An arginine projects from a helix of the target, the molybdopterin synthase catalytic subunit from Desulfobacterales, beside a hydrophobic patch and an exposed β-strand. A 90-residue minibinder was varied against this site. All structures and binding effects were computed rather than measured, and remain predictions however plausible they seem.

Target sequence: MDQNRLINQIKTSADYDRVGMILTHHGVVRATSRDGRPVSGVRLEVNRDRIDEIIDTEKQQPGIVEILVEITETTELAVGDDIMLIAVAGDFRENVLDCMARMIDAVKKRVTAKTEYYE

Starting binder: GEEVRFSVFLEFYDDDDDDEKQYDVYALELEDGWLSFIIEDGDGNVVFQVLAPFPEDGDEDEEEEHERLEEEMEEIFEEFKKLLLAAAFQ

Backbone model:
Amino acid sequence: MDQNRLINQIKTSADYDRVGMILTHHGVVRATSRDGRPVSGVRLEVNRDRIDEIIDTEKQQPGIVEILVEITETTELAVGDDIMLIAVAGDFRENVLDCMARMIDAVKKRVTAKTEYYE
Amino acid sequence: GEEVRFSVFLEFYDDDDDDEKQYDVYALELEDGWLSFIIEDGDGNVVFQVLAPFPEDGDEDEEEEHERLEEEMEEIFEEFKKLLLAAAFQ
């Protein structure tokens, strides 16, 4: 996954003159779980039908210009493997940060289901 | 470009573990009036990248510009705290 490709897509869009901030989030498989256990891998299930719905909803919010999402096609992931890439472009920092927070939450709750395996 | 670096620690209460997670924040470039800065987690993964305006100020010396950059990064980071918590729990 390459965040520069998404950034360049935004920079070449017709709406770029409305963009005051671009924020990317890169989700990867972490080496250590939330409770400190060493992770050996992740199994990922993705409901791709919900991605476009979430993007369309969040693009209605004030000051949002573009939202781009990529989620891995790989189901069995190793530590350091890419899970997802989200790019949000908007007019002001507050609007972009609020949108990214909602996007991460929506993807976690409605799009992905993650099972961690431990060493 | 100019580099500004600092480490930030976030406490996670629902772990019953008082260990904090470390994040490194640094600016990579000041070009065409835009700042690019990076937030890395404790494993060295880039979890966020920000591109935002940081126009040159011809009245500033180098030390004054560095201070303004630090203030901007700190302001952005305060707003990032909820995003960092969400990313830590992915």

The binder's fourth strand paired with target Ile22 to His26, while its helix lay across Leu97, Met100 and Ala101 and offered acidic side chains to that arginine, Arg93. Each variant was built on, and compared with, the current lead, initially the starting binder.

The first variant combined A52D, at a strand residue grazing target Gly20 and Met21, with E75Q, at a helix residue salt-bridged to Arg93. The swap was predicted to weaken binding. Asp52 met Met21 and formed its own bridge to Arg93, which Gln75 scarcely reached. A charge so near the paired strands may have been costly to bury.

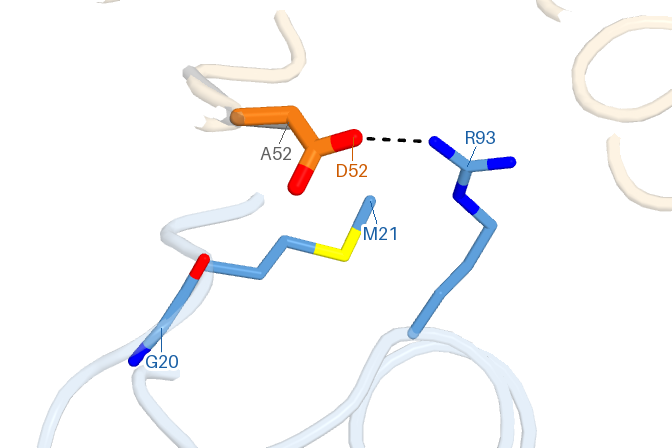
A52D near target Gly20, Met21 and Arg93, with the old side chain gray, the new one orange and target residues blue. Only one of the repeated predictions is pictured each time, with dashes for its possible hydrogen bonds; the description keeps to bonds found in a majority of the models.

Next, D17K altered a loop residue without steady contact, and L83F a helix residue resting on target Met100 and Ala101. The modelled interaction benefited, and this became the current lead. Lys17 stayed unengaged, Phe83 kept both partners, and binder Phe89 moved from target Arg34 to Ile104. The ring probably filled the hydrophobic patch better, although it was not tested alone.

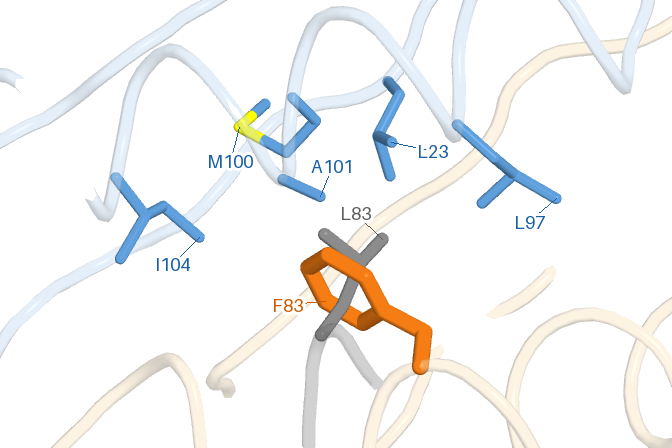
L83F among target Leu23, Leu97, Met100, Ala101 and Ile104.

Q49S, E79L, F80Y and Q90L replaced residues that had, respectively, hydrogen-bonded to target Gln3 and Thr24, lain against Arg93 and Leu97, covered Leu23 and Leu97, and touched Arg34. The computed effect on binding was strongly negative. Ser49 kept its partners, Leu79 retained only Leu97, and Leu90 moved to target Gly27 and Ile83. Tyr80 lost steady contact, suggesting that its hydroxyl suited the nonpolar surface poorly.

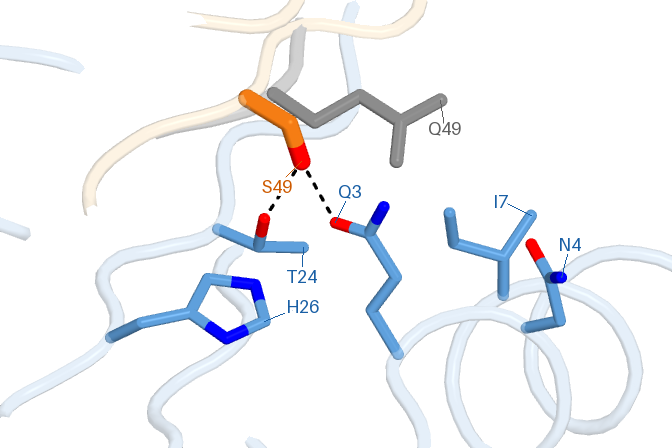
Q49S beside target Gln3, Asn4, Ile7, Thr24 and His26.

F48P and L51P both fell in the pairing strand, where Phe48 touched target Leu23, His25 and Ile104, and Leu51 touched Ile7 and paired with Ile22. In the model they appeared to impair binding severely, and the binder could not be placed reliably. Proline lacks an amide hydrogen and distorts strands, which probably broke the pairing.

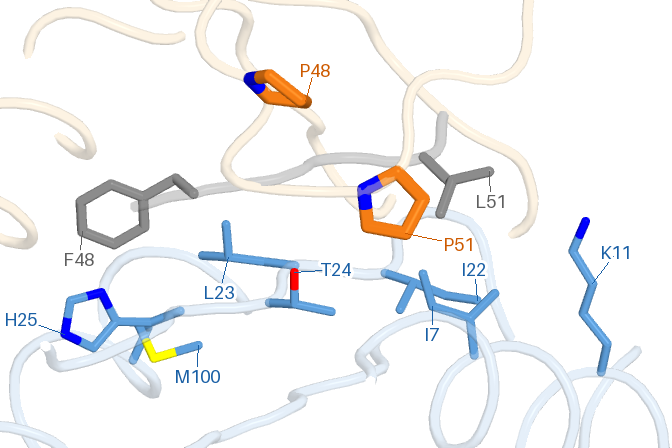
F48P and L51P, laid onto the earlier pose, near target Ile7, Ile22, Leu23 and His25.

L51P was also combined with K21R, near target Arg30, V46T, at a loop residue brushing Gln3 and His26, and A87G, at an unengaged helix position. The predicted complex appeared far less stable than the current lead, and its arrangement was uncertain. Loss of the backbone bond to target Ile22 was again a likely cause.

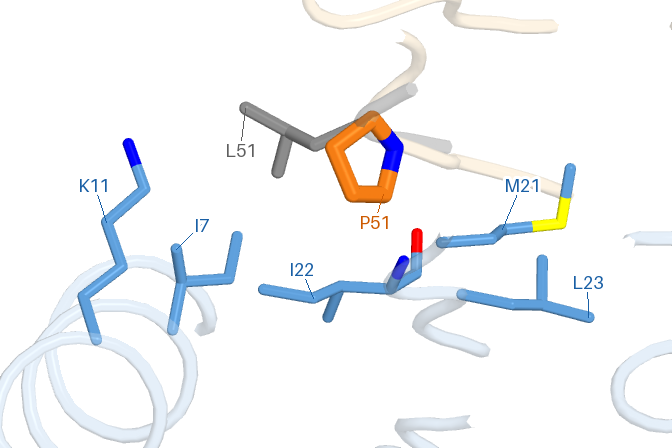
L51P, laid onto the earlier pose, near target Ile7, Lys11 and Ile22.

Q49L, L51A and A52R changed strand residues facing target Gln3, Ile7 and Ile22, and Met21, respectively, while E79Q changed the neighbor of Arg93 and Leu97. Together they were expected to leave a much weaker binder. Strand pairing survived, Leu49 reached Ile7, and Gln79 hydrogen-bonded to target Glu94. However, Ala51 lost side-chain contact with Ile22 and Arg52 sat close to Arg93, so poorer packing and repulsion may both have contributed.

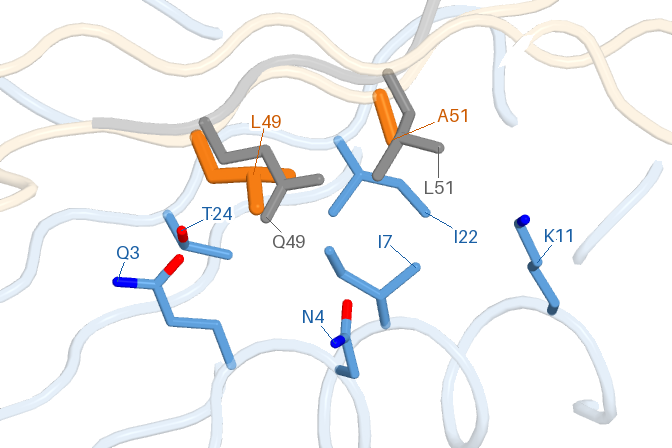
Q49L and L51A near target Gln3, Ile7, Ile22 and Thr24.

L51I modified the contact with target Ile7 and Ile22, and F83Y that with Met100 and Ala101. The predicted interaction suffered. Ile51 preserved its contacts, whereas Tyr83 shifted to Leu97 and Asp98, and binder Phe89 left Ile104. The hydroxyl may have drawn the ring toward a more polar setting.

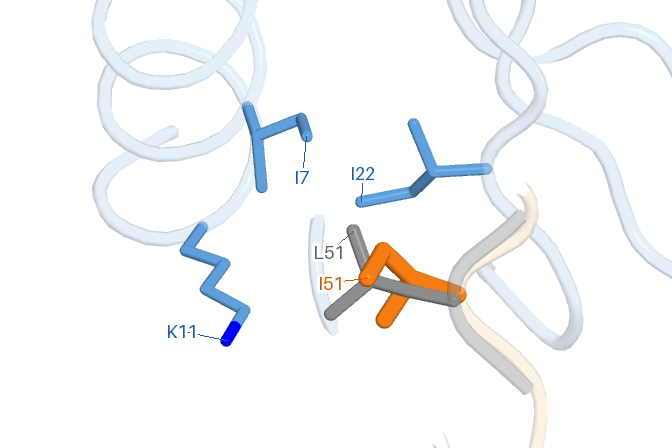
L51I beside target Ile7, Lys11 and Ile22.

D43G, E72K, A87E and F89D replaced a loop residue skimming target Ala31, a salt-bridge partner of Arg93, an unengaged alanine and a ring against Ile104. Their modelled effect was strongly negative, with no dependable placement of the binder. A lysine facing Arg93 and an acid facing Ile104 were both plausible liabilities.

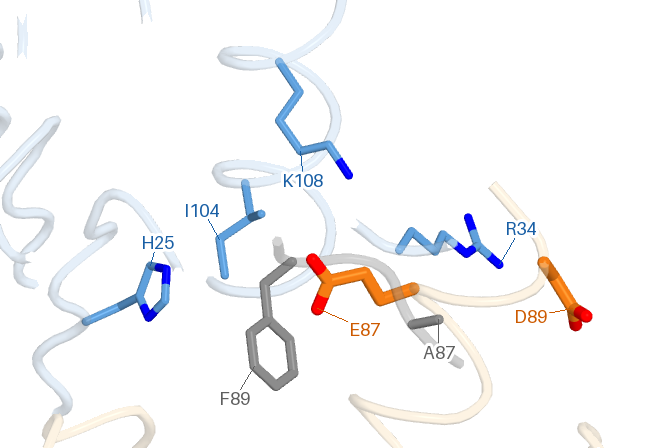
F89D and A87E, laid onto the earlier pose, near target His25, Arg34, Ile104 and Lys108.

The next variant joined D18A, which had no steady partner, with L51Y, E75K and F89L, at residues contacting target Ile7 and Ile22, Arg93, and Ile104. It appeared to impair computed binding. Tyr51 added a hydrogen bond to target Lys11, but Lys75 and Leu89 both disengaged, losses that perhaps outweighed the gain.

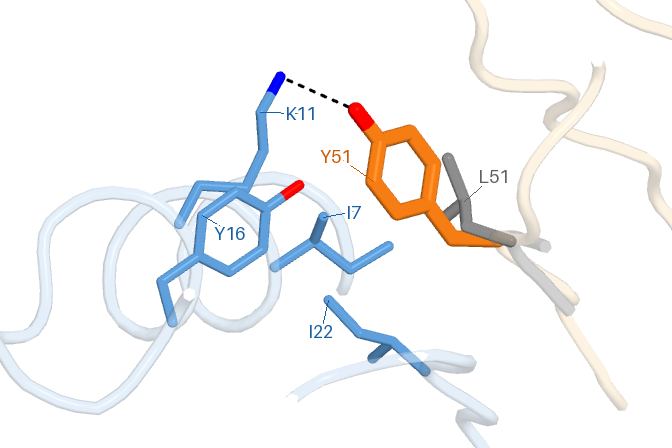
L51Y among target Ile7, Lys11, Tyr16 and Ile22.

D18N changed the same unengaged position, alongside V47L, whose backbone bonded to target His25 and His26, Q49M, opposite Gln3 and Thr24, and E75L, at the Arg93 bridge. The modelled complex appeared about as stable as the current lead. The backbone bonds persisted and Met49 lay against Gln3 and Ile7, while Leu75 only grazed Arg93. That bridge was therefore probably dispensable or compensated.

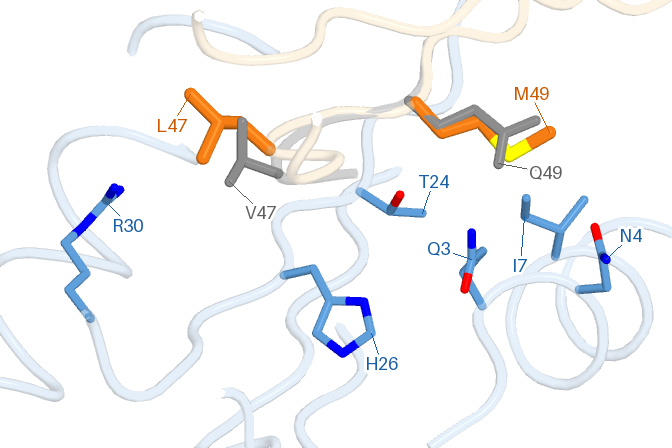
Q49M and V47L near target Gln3, Ile7, Thr24 and His26.

F48Y altered the ring against target Leu23, His25 and Ile104, and Q49H the partner of Gln3. They came with E56V, in an unengaged loop, and E79S, beside Arg93 and Leu97. The set was predicted to give a much stronger binder and became the current lead. Tyr48 kept its partners, His49 bonded to Thr24 through the backbone, and Ser79 touched Arg93. Binder Trp34 gained target Lys11 and Ile22, although Phe80 left Leu97 and Phe89 left Ile104. The binder may have seated better, but no single mutation could be credited.

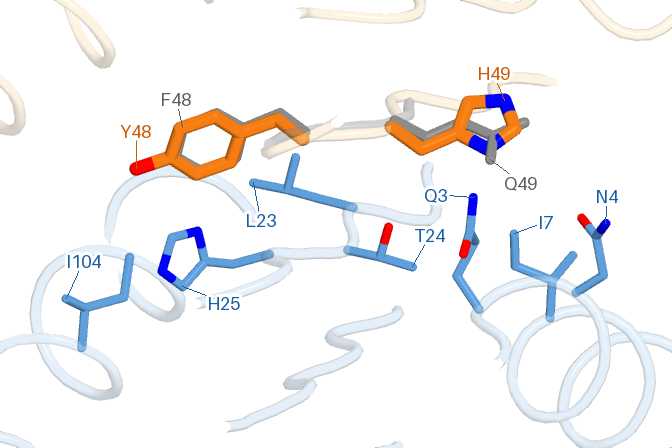
Q49H and F48Y near target Gln3, Leu23, Thr24, His25 and Ile104.

E72D shortened a salt-bridge partner of target Arg93, and F80Y changed the ring on Leu23. The predicted interaction suffered greatly, leaving the binder's position unresolved. Both variants containing Tyr80 thus fared badly, consistent with a penalty for burying its hydroxyl.

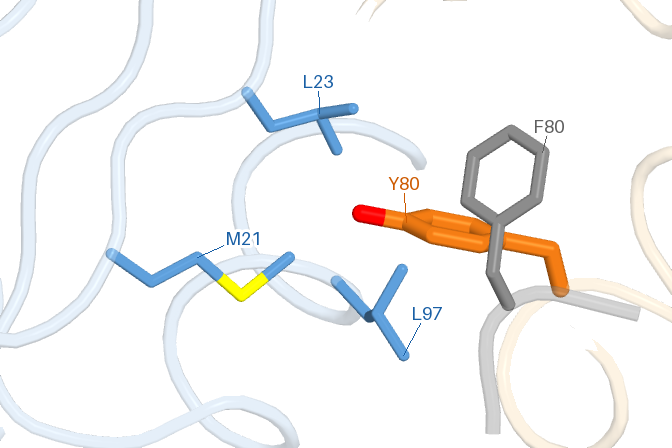
F80Y near target Met21, Leu23 and Leu97.

D41N changed an unengaged loop residue, V46M and A52E changed residues lightly touching target Gln3, His26 or Gly20, and V47A changed one bonded to His25 and His26. The computed effect was negative. Met46 reached His25, but Ala47 lost its bond there, and binder Asp32 and Trp34 left target Lys11. Glu52 bridged to Arg93, as Asp52 had, again hinting that a charge here cost more than it returned.

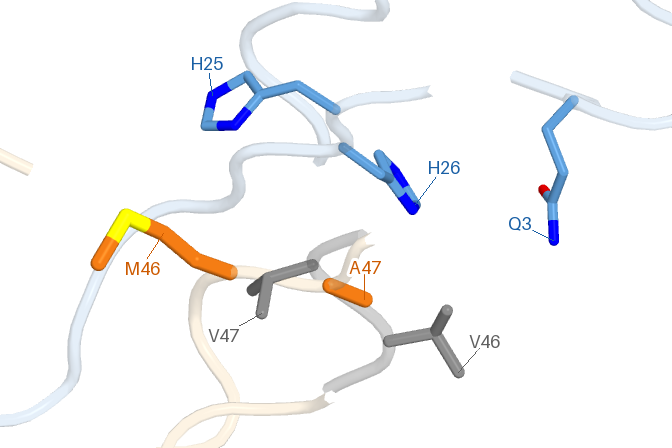
V47A and V46M beside target Gln3, His25 and His26.

N45A, V47S, I76W and F83M replaced residues meeting, respectively, target Val28, His25 and His26, the fringes of Met21 and Arg93, and the Leu97 to Ala101 patch. They appeared to impair modelled binding. Ala45 paired with Val28, Ser47 traded His25 for Gln3, Trp76 spread onto Leu97, and Met83 kept its partners. The contacts gave no clear explanation, though serine favors strands less than valine does.

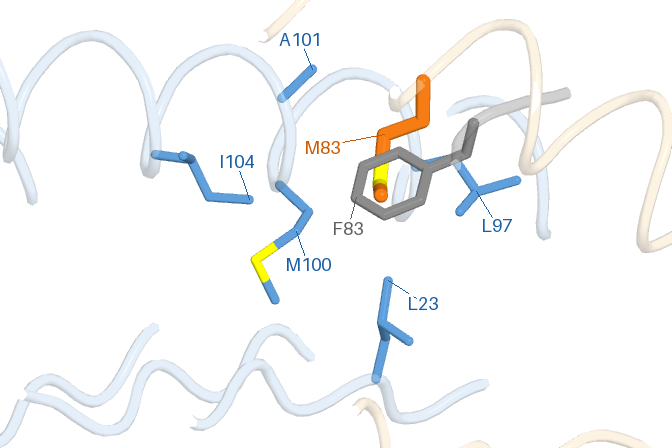
F83M among target Leu23, Leu97, Met100, Ala101 and Ile104.

Y48H altered the ring on target Leu23, His25 and Ile104, and E72Q neutralized a partner of Arg93. The predicted complex appeared as stable as the current lead. His48 kept His25 and hydrogen-bonded to the Thr24 backbone, possibly offsetting its lost hydrophobic contacts. Gln72 disengaged, suggesting that this bridge was not essential either.

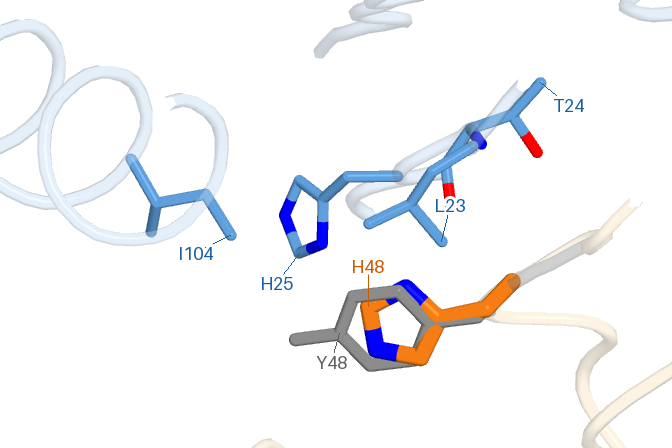
Y48H near target Leu23, Thr24, His25 and Ile104.

D16E and G42E changed two loop residues lacking steady target contact. The pair was expected to leave a stronger binder and was retained. Glu16 stayed unengaged, Glu42 just reached target Arg30, and binder Ile76 settled against Met21. Attraction to Arg30 may have helped, but the contacts explained little.

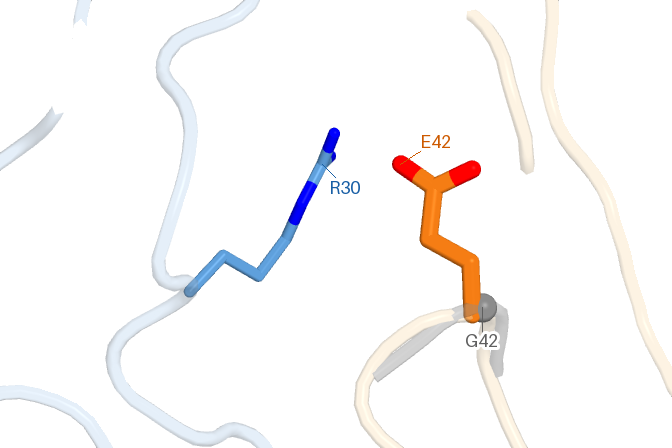
G42E beside target Arg30.

This variant was the best overall and was predicted to bind far better than the starting design. It carried D16E, D17K, G42E, F48Y, Q49H, E56V, E79S and L83F.

Final binder: GEEVRFSVFLEFYDDEKDDEKQYDVYALELEDGWLSFIIEDEDGNVVYHVLAPFPVDGDEDEEEEHERLEEEMEEIFESFKKFLLAAAFQ

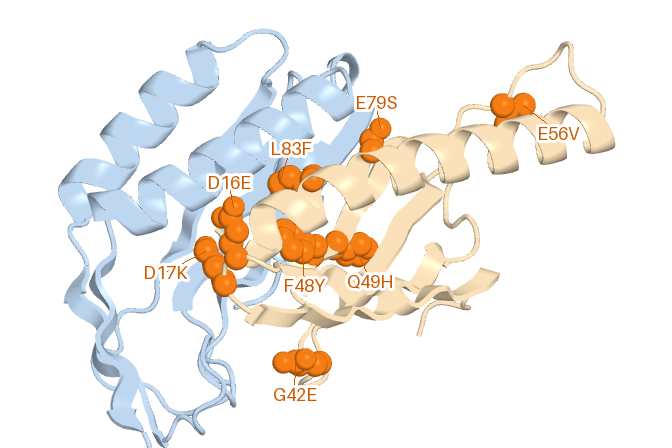
The final complex, with the target pale blue, the binder pale orange and side chains differing from the start as orange spheres.

The predictions favored an unbroken strand pairing through binder positions 47, 49 and 51 with target His26, Thr24 and Ile22. Valine or leucine suited position 47, several side chains were tolerated at 49, and leucine fared best at 51. They also favored a ring at 48 against target His25, Trp34 over target Lys11, Tyr16 and Ile22, and phenylalanine at 80 and 83 toward the hydrophobic patch. Around target Arg93, the best design offered Glu75 and a small polar Ser79, although neither the salt bridge from 72 nor that from 75 seemed indispensable. Proline in the pairing strand, charge at 52, tyrosine at 80 or 83, and basic residues facing Arg93 occurred only in variants predicted to bind worse, always alongside other mutations, and were the choices the models argued against.